Recognition of a PilZ domain protein by a helical minibinder

The target is a PilZ domain-containing protein from Nitrospirota. Its site comprises a face of beta strands and the adjoining loops, including a stretch near the amino terminus. The binder is an 81-residue minibinder with three helices.

Target sequence: MERRYSERIKTGYKTEILYGNDTYTGVVENISASGVNVLTDELAPGFRFRPDDPIELKFQSRTEETVLLKCTIMWTTTIPPQNVRHRIGMEIIDQPWEKFKIL

Starting binder sequence: MRQMTLEEIIELYEEIEEDFEFAEENPDEVDEVDLADIRLDVAIAERHIREKGDSDLDGILEELEEIAEEIDEMIAEIHRQ

The predicted pose of the binder on its target:
Amino acid sequence: MERRYSERIKTGYKTEILYGNDTYTGVVENISASGVNVLTDELAPGFRFRPDDPIELKFQSRTEETVLLKCTIMWTTTIPPQNVRHRIGMEIIDQPWEKFKIL
Amino acid sequence: MRQMTLEEIIELYEEIEEDFEFAEENPDEVDEVDLADIRLDVAIAERHIREKGDSDLDGILEELEEIAEEIDEMIAEIHRQ
Repeated sequence: MERRYSERIKTGYKTEILYGNDTYTGVVENISASGVNVLTDELAPGFRFRPDDPIELKFQSRTEETVLLKCTIMWTTTIPPQNVRHRIGMEIIDQPWEKFKIL
Repeated sequence: MRQMTLEEIIELYEEIEEDFEFAEENPDEVDEVDLADIRLDVAIAERHIREKGDSDLDGILEELEEIAEEIDEMIAEIHRQ
């Protein structure tokens, strides 16, 4: 209630990105009460993440506990010039304030 | 999944406006990641406003669409450098 939705915690957690039936990798750039931004490793040319699709992040916290974030893709873009890395903005679906506390 | 209340939407919108205004006034103090953060919040707010279908929020939705366009252009300008 008293925390800003847009307050960001900058991170650098390496993460698994579970999308569809496949697993990708990347870095969690930051997390807020409202959502999370991820930058992927290089993916196949022409690969697309689709807004409104479910997506999950799996990474280890600073205390080495596994964190699983269930999210929805809200916005995505590719990083020039190669356009093989993607920045993905995600809304956290379940208990966002609880997850925020353990990071 | 939990829907945002009207109060939560307005609070997020006010935070977006504050962050966007700062980015406009201080372009040398924000980077692409900062802009992407604001853009994500815009997308979240837009989705929840549309899910509510409350016409009292139409003005906010219009402002959010304008902010999204401006942020997309600011990111594109960074990439052109």

All structures are computed, as is every judgement that a change strengthens, weakens or preserves binding; nothing is measured.

In the starting model, the binder's first helix lies along the target's Arg4, Tyr5 and Ser6. The second crosses the strands around the target's Met74 and Trp75, and the third reaches Trp75 and Pro80. Each round makes substitutions in the best design so far and is compared with it.

The first round assesses E8I/L40Q/R47H, and the variant is predicted to bind far less strongly than the starting design. The binder's Leu40 rests against the target's Gly35, Met74, Gly89 and Met90. Glutamine hydrogen-bonds to the Met90 backbone but leaves Met74, while the binder's Ile8 and His47 keep their predecessors' partners. Lost hydrophobic contact is a plausible cost, although the substitutions cannot be separated.

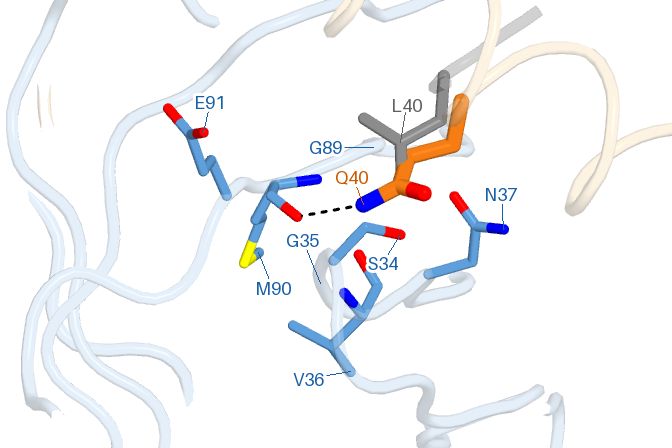
L40Q near the target's Gly35, Gly89 and Met90, with the old side chain gray, the new one orange and target residues blue. Dashes in these pictures mark polar contacts in a single prediction; some don't hold up in repeat predictions, and the text doesn't count them.

What R2K/E11P/A43L produces is much weaker predicted binding. The binder's Lys2 finds the target's Pro96, and Leu43 reaches Trp75 as well as Met74. However, proline at position 11 loses the target's Tyr5, and the binder's Arg39 and Arg47 lose Trp75 and Met74. Proline may disturb the first helix, and leucine may crowd its neighbours.

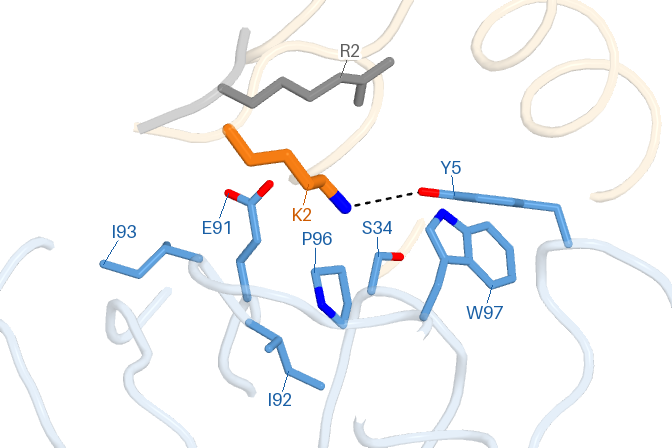
R2K with the target's Glu91, Pro96 and Trp97.

The E18W/R39L/L40K variant loses predicted affinity. Tryptophan trades a salt bridge with the target's Arg4 for contact with Arg3, and the binder's Leu39 stays against Trp75. Lysine at position 40 hydrogen-bonds to the target's Ser32 but gives up Met74 and Met90, placing a charge where a nonpolar side chain may be preferred.

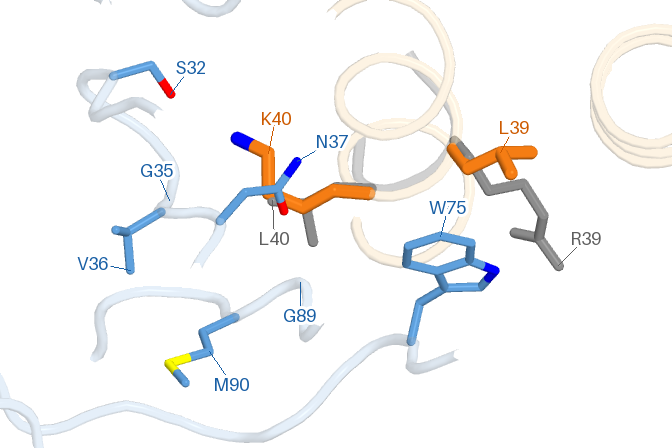
L40K and R39L with the target's Ser32, Gly35, Trp75 and Gly89.

Assessed next is R2N/E18M/L40Q, which is expected to bind far less strongly than the best design so far. Position 2 still has no lasting contact, and methionine at 18 forfeits the salt bridge to the target's Arg4. The binder's Gln40 hydrogen-bonds to Trp75 and the Met90 backbone, again leaving Met74. The whole binder shifts, loosening its hold on the target's Tyr5 and Ser6.

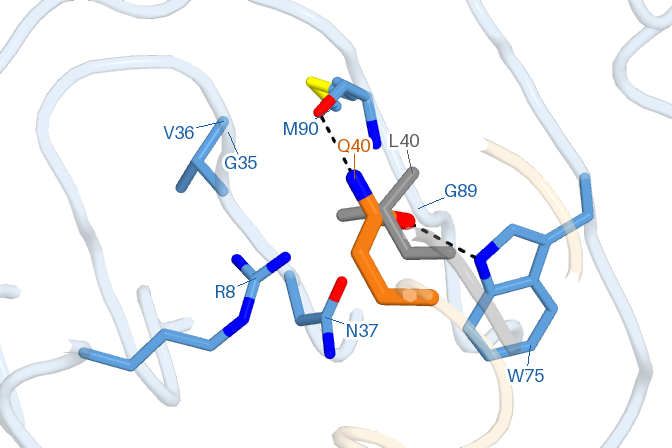
L40Q with the target's Arg8, Trp75, Gly89 and Met90.

R39D produces much weaker binding in the prediction. The binder's Arg39 lies against the target's Trp75, which the short aspartate hardly reaches, and the binder's Ile44 and Ile75 lose Met74 and Trp75, respectively. A long, positive side chain probably suits the indole ring better than a carboxylate.

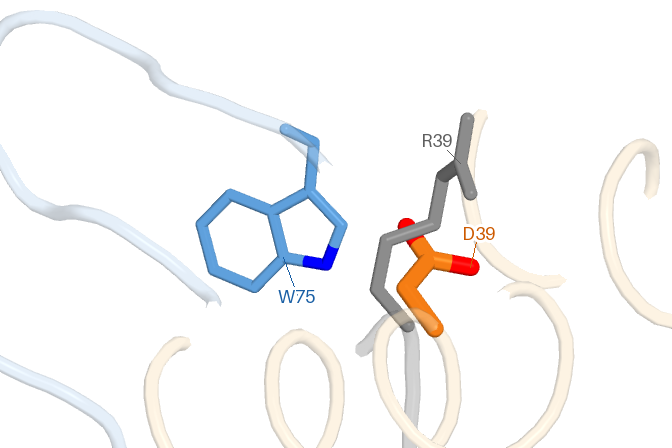
R39D with the target's Trp75.

The V33G variant gains predicted affinity and becomes the best design so far. The binder's Val33 only grazes the target's Glu29, Asn30 and Arg87, and glycine retains just a marginal contact with Arg87. Removing bulk may let the helix settle, but the contacts do not explain the gain.

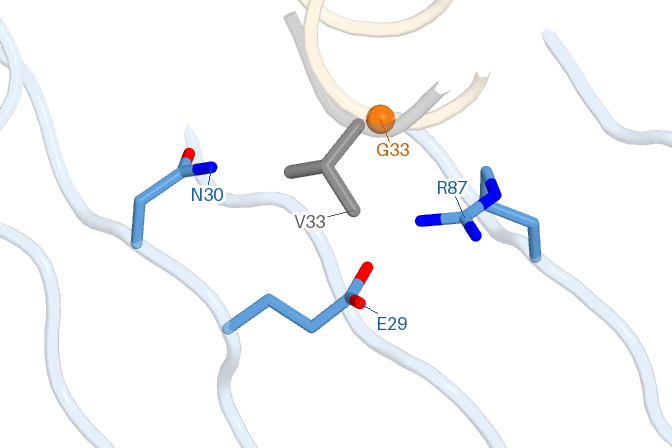
V33G with the target's Glu29, Asn30 and Arg87.

When D37E is assessed on this new background, the variant is predicted to bind less strongly. The binder's Asp37 forms a salt bridge with the target's Arg8 and hydrogen bonds with Asn30 and Asn37. Glutamate keeps the Asn30 bond but loses the salt bridge and the Asn37 bond. Since the charge is unchanged, the extra methylene probably misplaces the carboxylate.

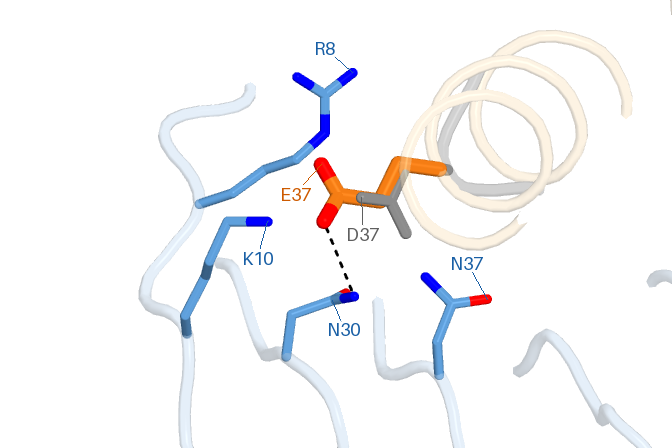
D37E with the target's Arg8, Asn30 and Asn37.

What H79Q produces is essentially unaltered predicted binding. Like histidine, glutamine sits against the target's Pro80, and it adds a hydrogen bond to the Thr78 backbone. Such a peripheral bond may only replace one to water. The binder keeps His79.

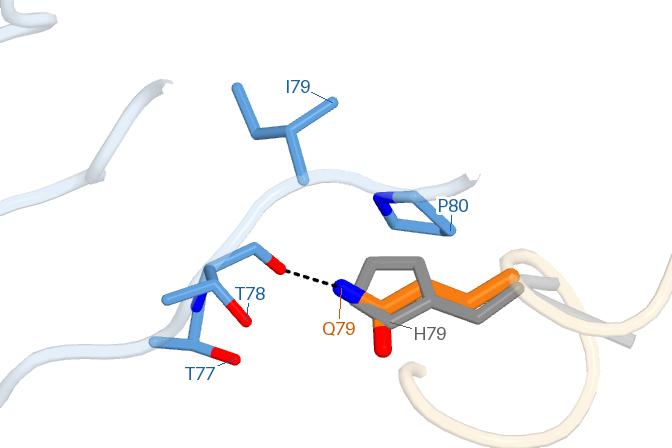
H79Q with the target's Thr78 and Pro80.

The L12F/A43S/H79R variant roughly keeps its predicted affinity and is not carried forward. The binder's Phe12 extends leucine's contact with the target's Tyr5 to Ser6, and Ser43 remains against Met74. Arginine at 79 keeps Pro80 and hydrogen-bonds to the target's Thr77 and the Thr78 backbone. These additions may matter little, or gains and losses may cancel.

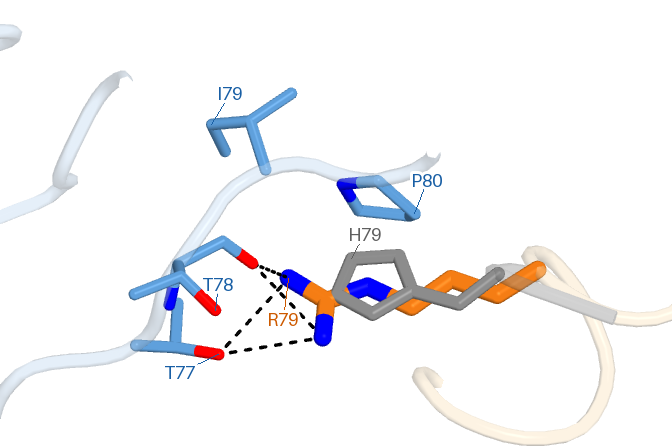
H79R with the target's Thr77, Thr78 and Pro80.

The next round assesses E32T, and the variant is modelled to bind less strongly than the best design so far. The binder's Glu32 forms a salt bridge with the target's Arg87, whereas threonine offers only a hydrogen bond. The negative charge appears to be worth more than polarity alone.

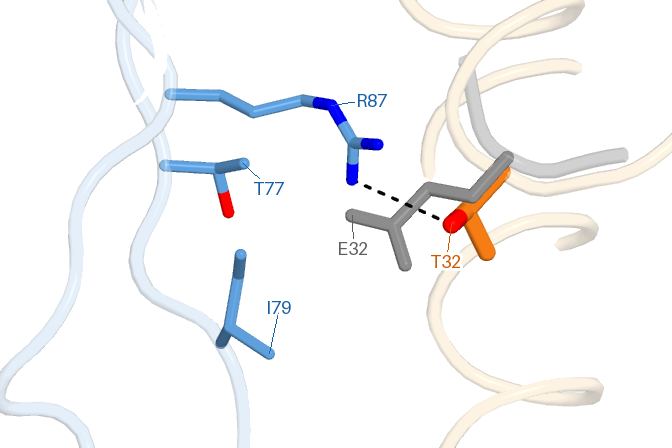
E32T with the target's Thr77, Ile79 and Arg87.

A43F produces much weaker predicted binding. The binder's Ala43 touches the target's Met74, and phenylalanine adds Trp75 with no evident loss elsewhere. The contacts alone do not account for the result, but the earlier leucine and serine variants are consistent with room for only a small side chain.

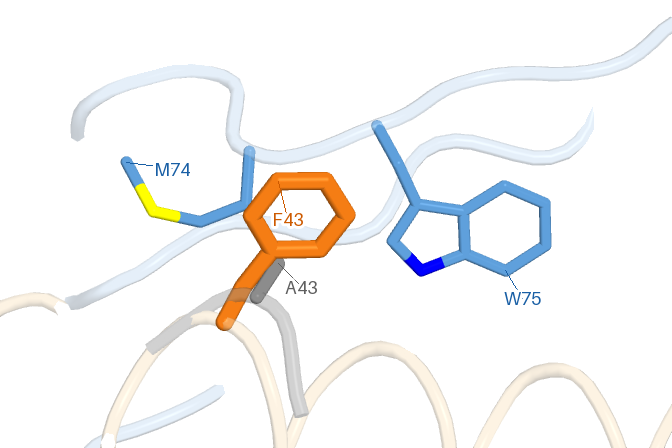
A43F with the target's Met74 and Trp75.

The E11V/L12Q/D41L variant loses a great deal of predicted affinity. Binder positions 11 and 12 both let go of the target's Tyr5, as do Met4 and Glu8. Leucine at 41 cannot replace aspartate's salt bridge with the target's Arg8. Either loss could be responsible.

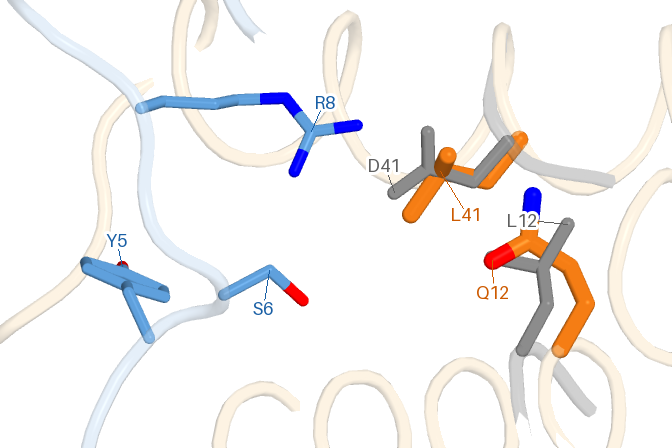
D41L and L12Q with the target's Tyr5, Ser6 and Arg8.

For R39Y, the assessment predicts far weaker binding than for the best design so far. Tyrosine lies against the target's Trp75 just as arginine does, so the contacts offer no explanation. Taken with R39D, the result suggests that arginine's positive charge or flexible reach matters.

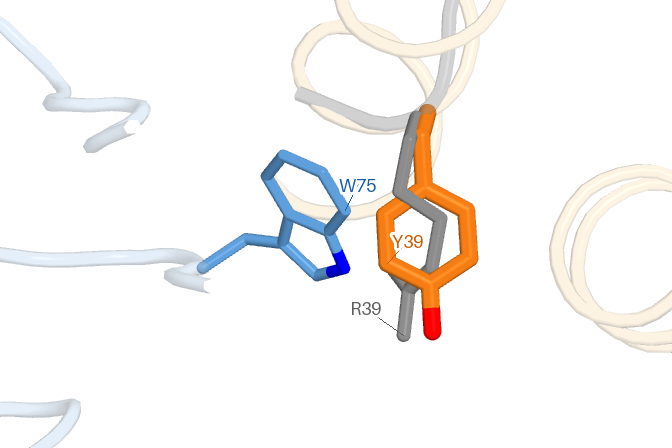
R39Y with the target's Trp75.

What E15Q/A36I/D37Q produces is a large fall in predicted binding. The binder's Gln15 keeps a hydrogen bond to the target's Ser6 backbone but loses those to the Ser6 side chain and Tyr5 backbone. Isoleucine at 36 exchanges the target's Trp75 for Asn37, and glutamine at 37 touches Arg8 without aspartate's salt bridge or hydrogen bonds. The loss of these polar links probably contributes.

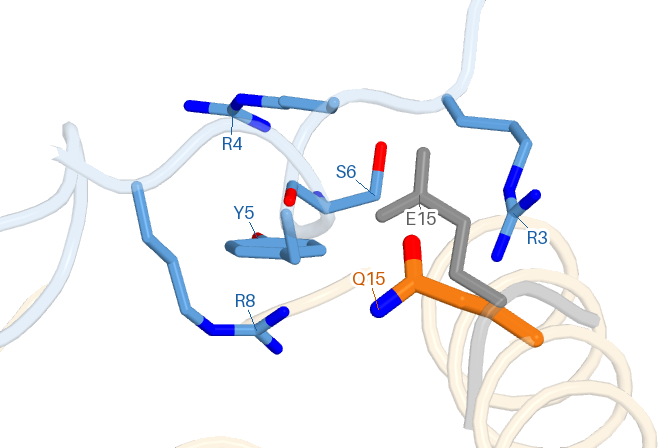
E15Q with the target's Tyr5 and Ser6.

The D19S/G33Q/H79L variant suffers a large loss of predicted affinity. Serine at 19 gives up a faint contact with the target's Ser6, and the binder's Leu79 keeps Pro80. Glutamine at 33 presses against the target's Glu29 and Arg87, restoring bulk where its removal was favored, though its share of the loss is uncertain.

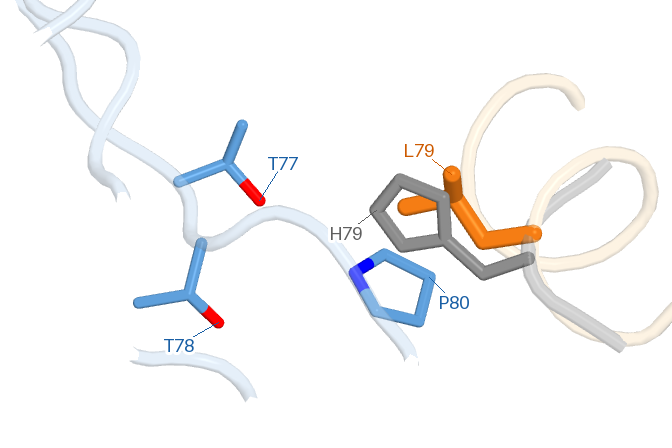
H79L with the target's Thr78 and Pro80.

Assessed in turn, E11Q/L12R/I44H is expected to bind far less strongly than the best design so far. Neither Gln11 nor Arg12 of the binder holds the target's Tyr5, and the binder shifts position. Histidine at 44 still meets the target's Met74 and Glu91. As with L12Q, a polar replacement for leucine accompanies release of the tyrosine.

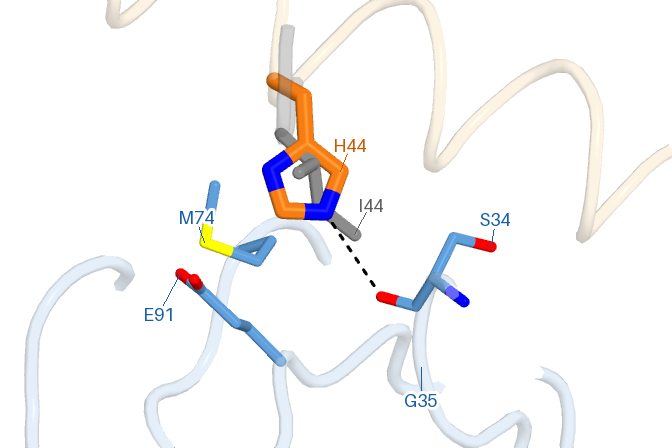
I44H with the target's Met74 and Glu91.

E8Y/E11Q/L12F produces tighter predicted binding and becomes the best design so far. All the new side chains retain contact with the target's Tyr5, and Phe12 also reaches Ser6, although the binder's Met4 loses Tyr5. Aromatic neighbours may enclose the tyrosine better. No single substitution earns the credit, and L12F and E11Q have each appeared in combinations that brought no gain.

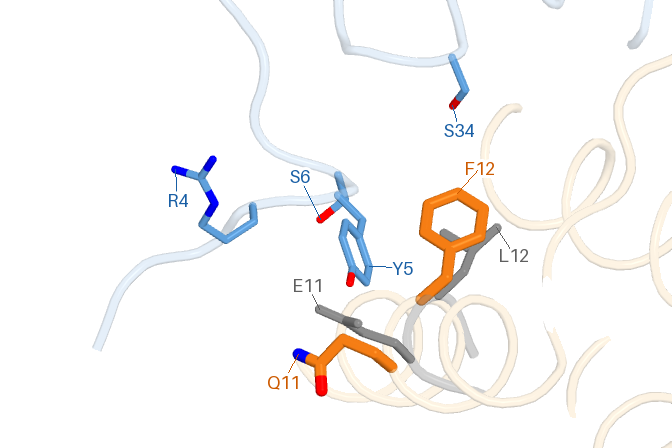
L12F and E11Q with the target's Tyr5 and Ser6.

The L40T variant of this improved binder loses predicted affinity. Threonine hydrogen-bonds to the target's Asn37 and Trp75 and stays near Gly89, but abandons Gly35, Met74 and Met90. The binder's Asp37 also loses its salt bridge with the target's Arg8. This isolated substitution suggests that new hydrogen bonds do not repay the loss of leucine's fit.

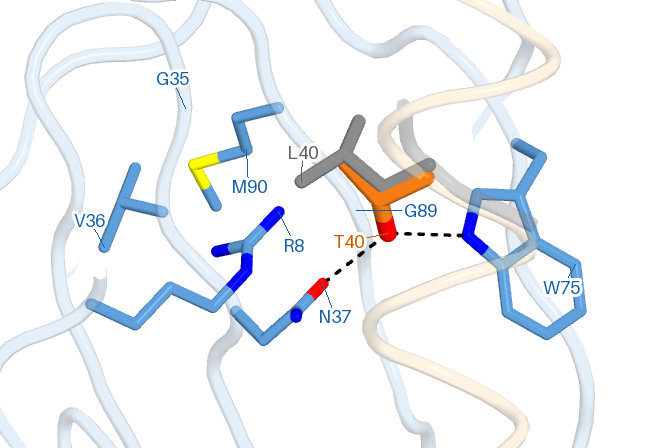
L40T with the target's Asn37, Trp75 and Gly89.

When D19G/G33D/L40I is assessed, the variant is predicted to bind less strongly than the best design so far. Glycine at 19 makes no lasting contact. The binder's Asp33 forms a salt bridge with the target's Arg87, but Glu32 loses its own, and the new charge lies near the target's negative Glu29. Isoleucine at 40 meets the target's Asn37, Trp75 and Gly89 while missing both methionines, so shape may matter there as well as hydrophobicity.

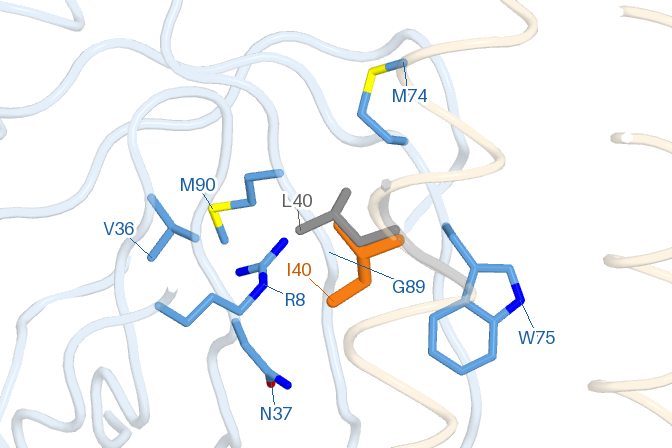
L40I with the target's Asn37, Met74, Trp75 and Gly89.

The best design overall carries E8Y/E11Q/L12F/V33G. It is predicted to bind more strongly than the starting design, and its interface is modelled with confidence.

Final binder sequence: MRQMTLEYIIQFYEEIEEDFEFAEENPDEVDEGDLADIRLDVAIAERHIREKGDSDLDGILEELEEIAEEIDEMIAEIHRQ

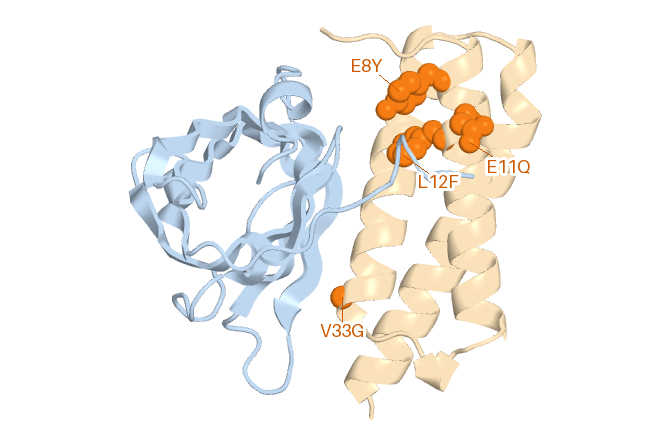
The final complex, with the target pale blue, the binder pale orange and side chains that differ from the start as orange spheres.

The predictions favor a second helix that fits the target's strands closely. Leucine at binder position 40 spans the target's Gly35, Met74, Gly89 and Met90, and every variant replacing it fares worse. Around it, the favored residues are arginine at 39 against Trp75, a small side chain at 43 against Met74, and glycine at 33. The target's arginines call for well-placed acids: aspartate at 37 for Arg8, glutamate at 32 for Arg87 and, on less direct evidence, aspartate at 41 for Arg8.

On the first helix, the predictions favor Tyr8, Gln11 and Phe12 together around the target's Tyr5, with Glu15 hydrogen-bonding to the same loop. Binder position 79 tolerates glutamine, but its added hydrogen bond brings no predicted gain. The changes to avoid are polar or beta-branched residues at 40, bulk at 33 or 43, aspartate or tyrosine at 39, a longer acid at 37 and, probably, polar residues at 12.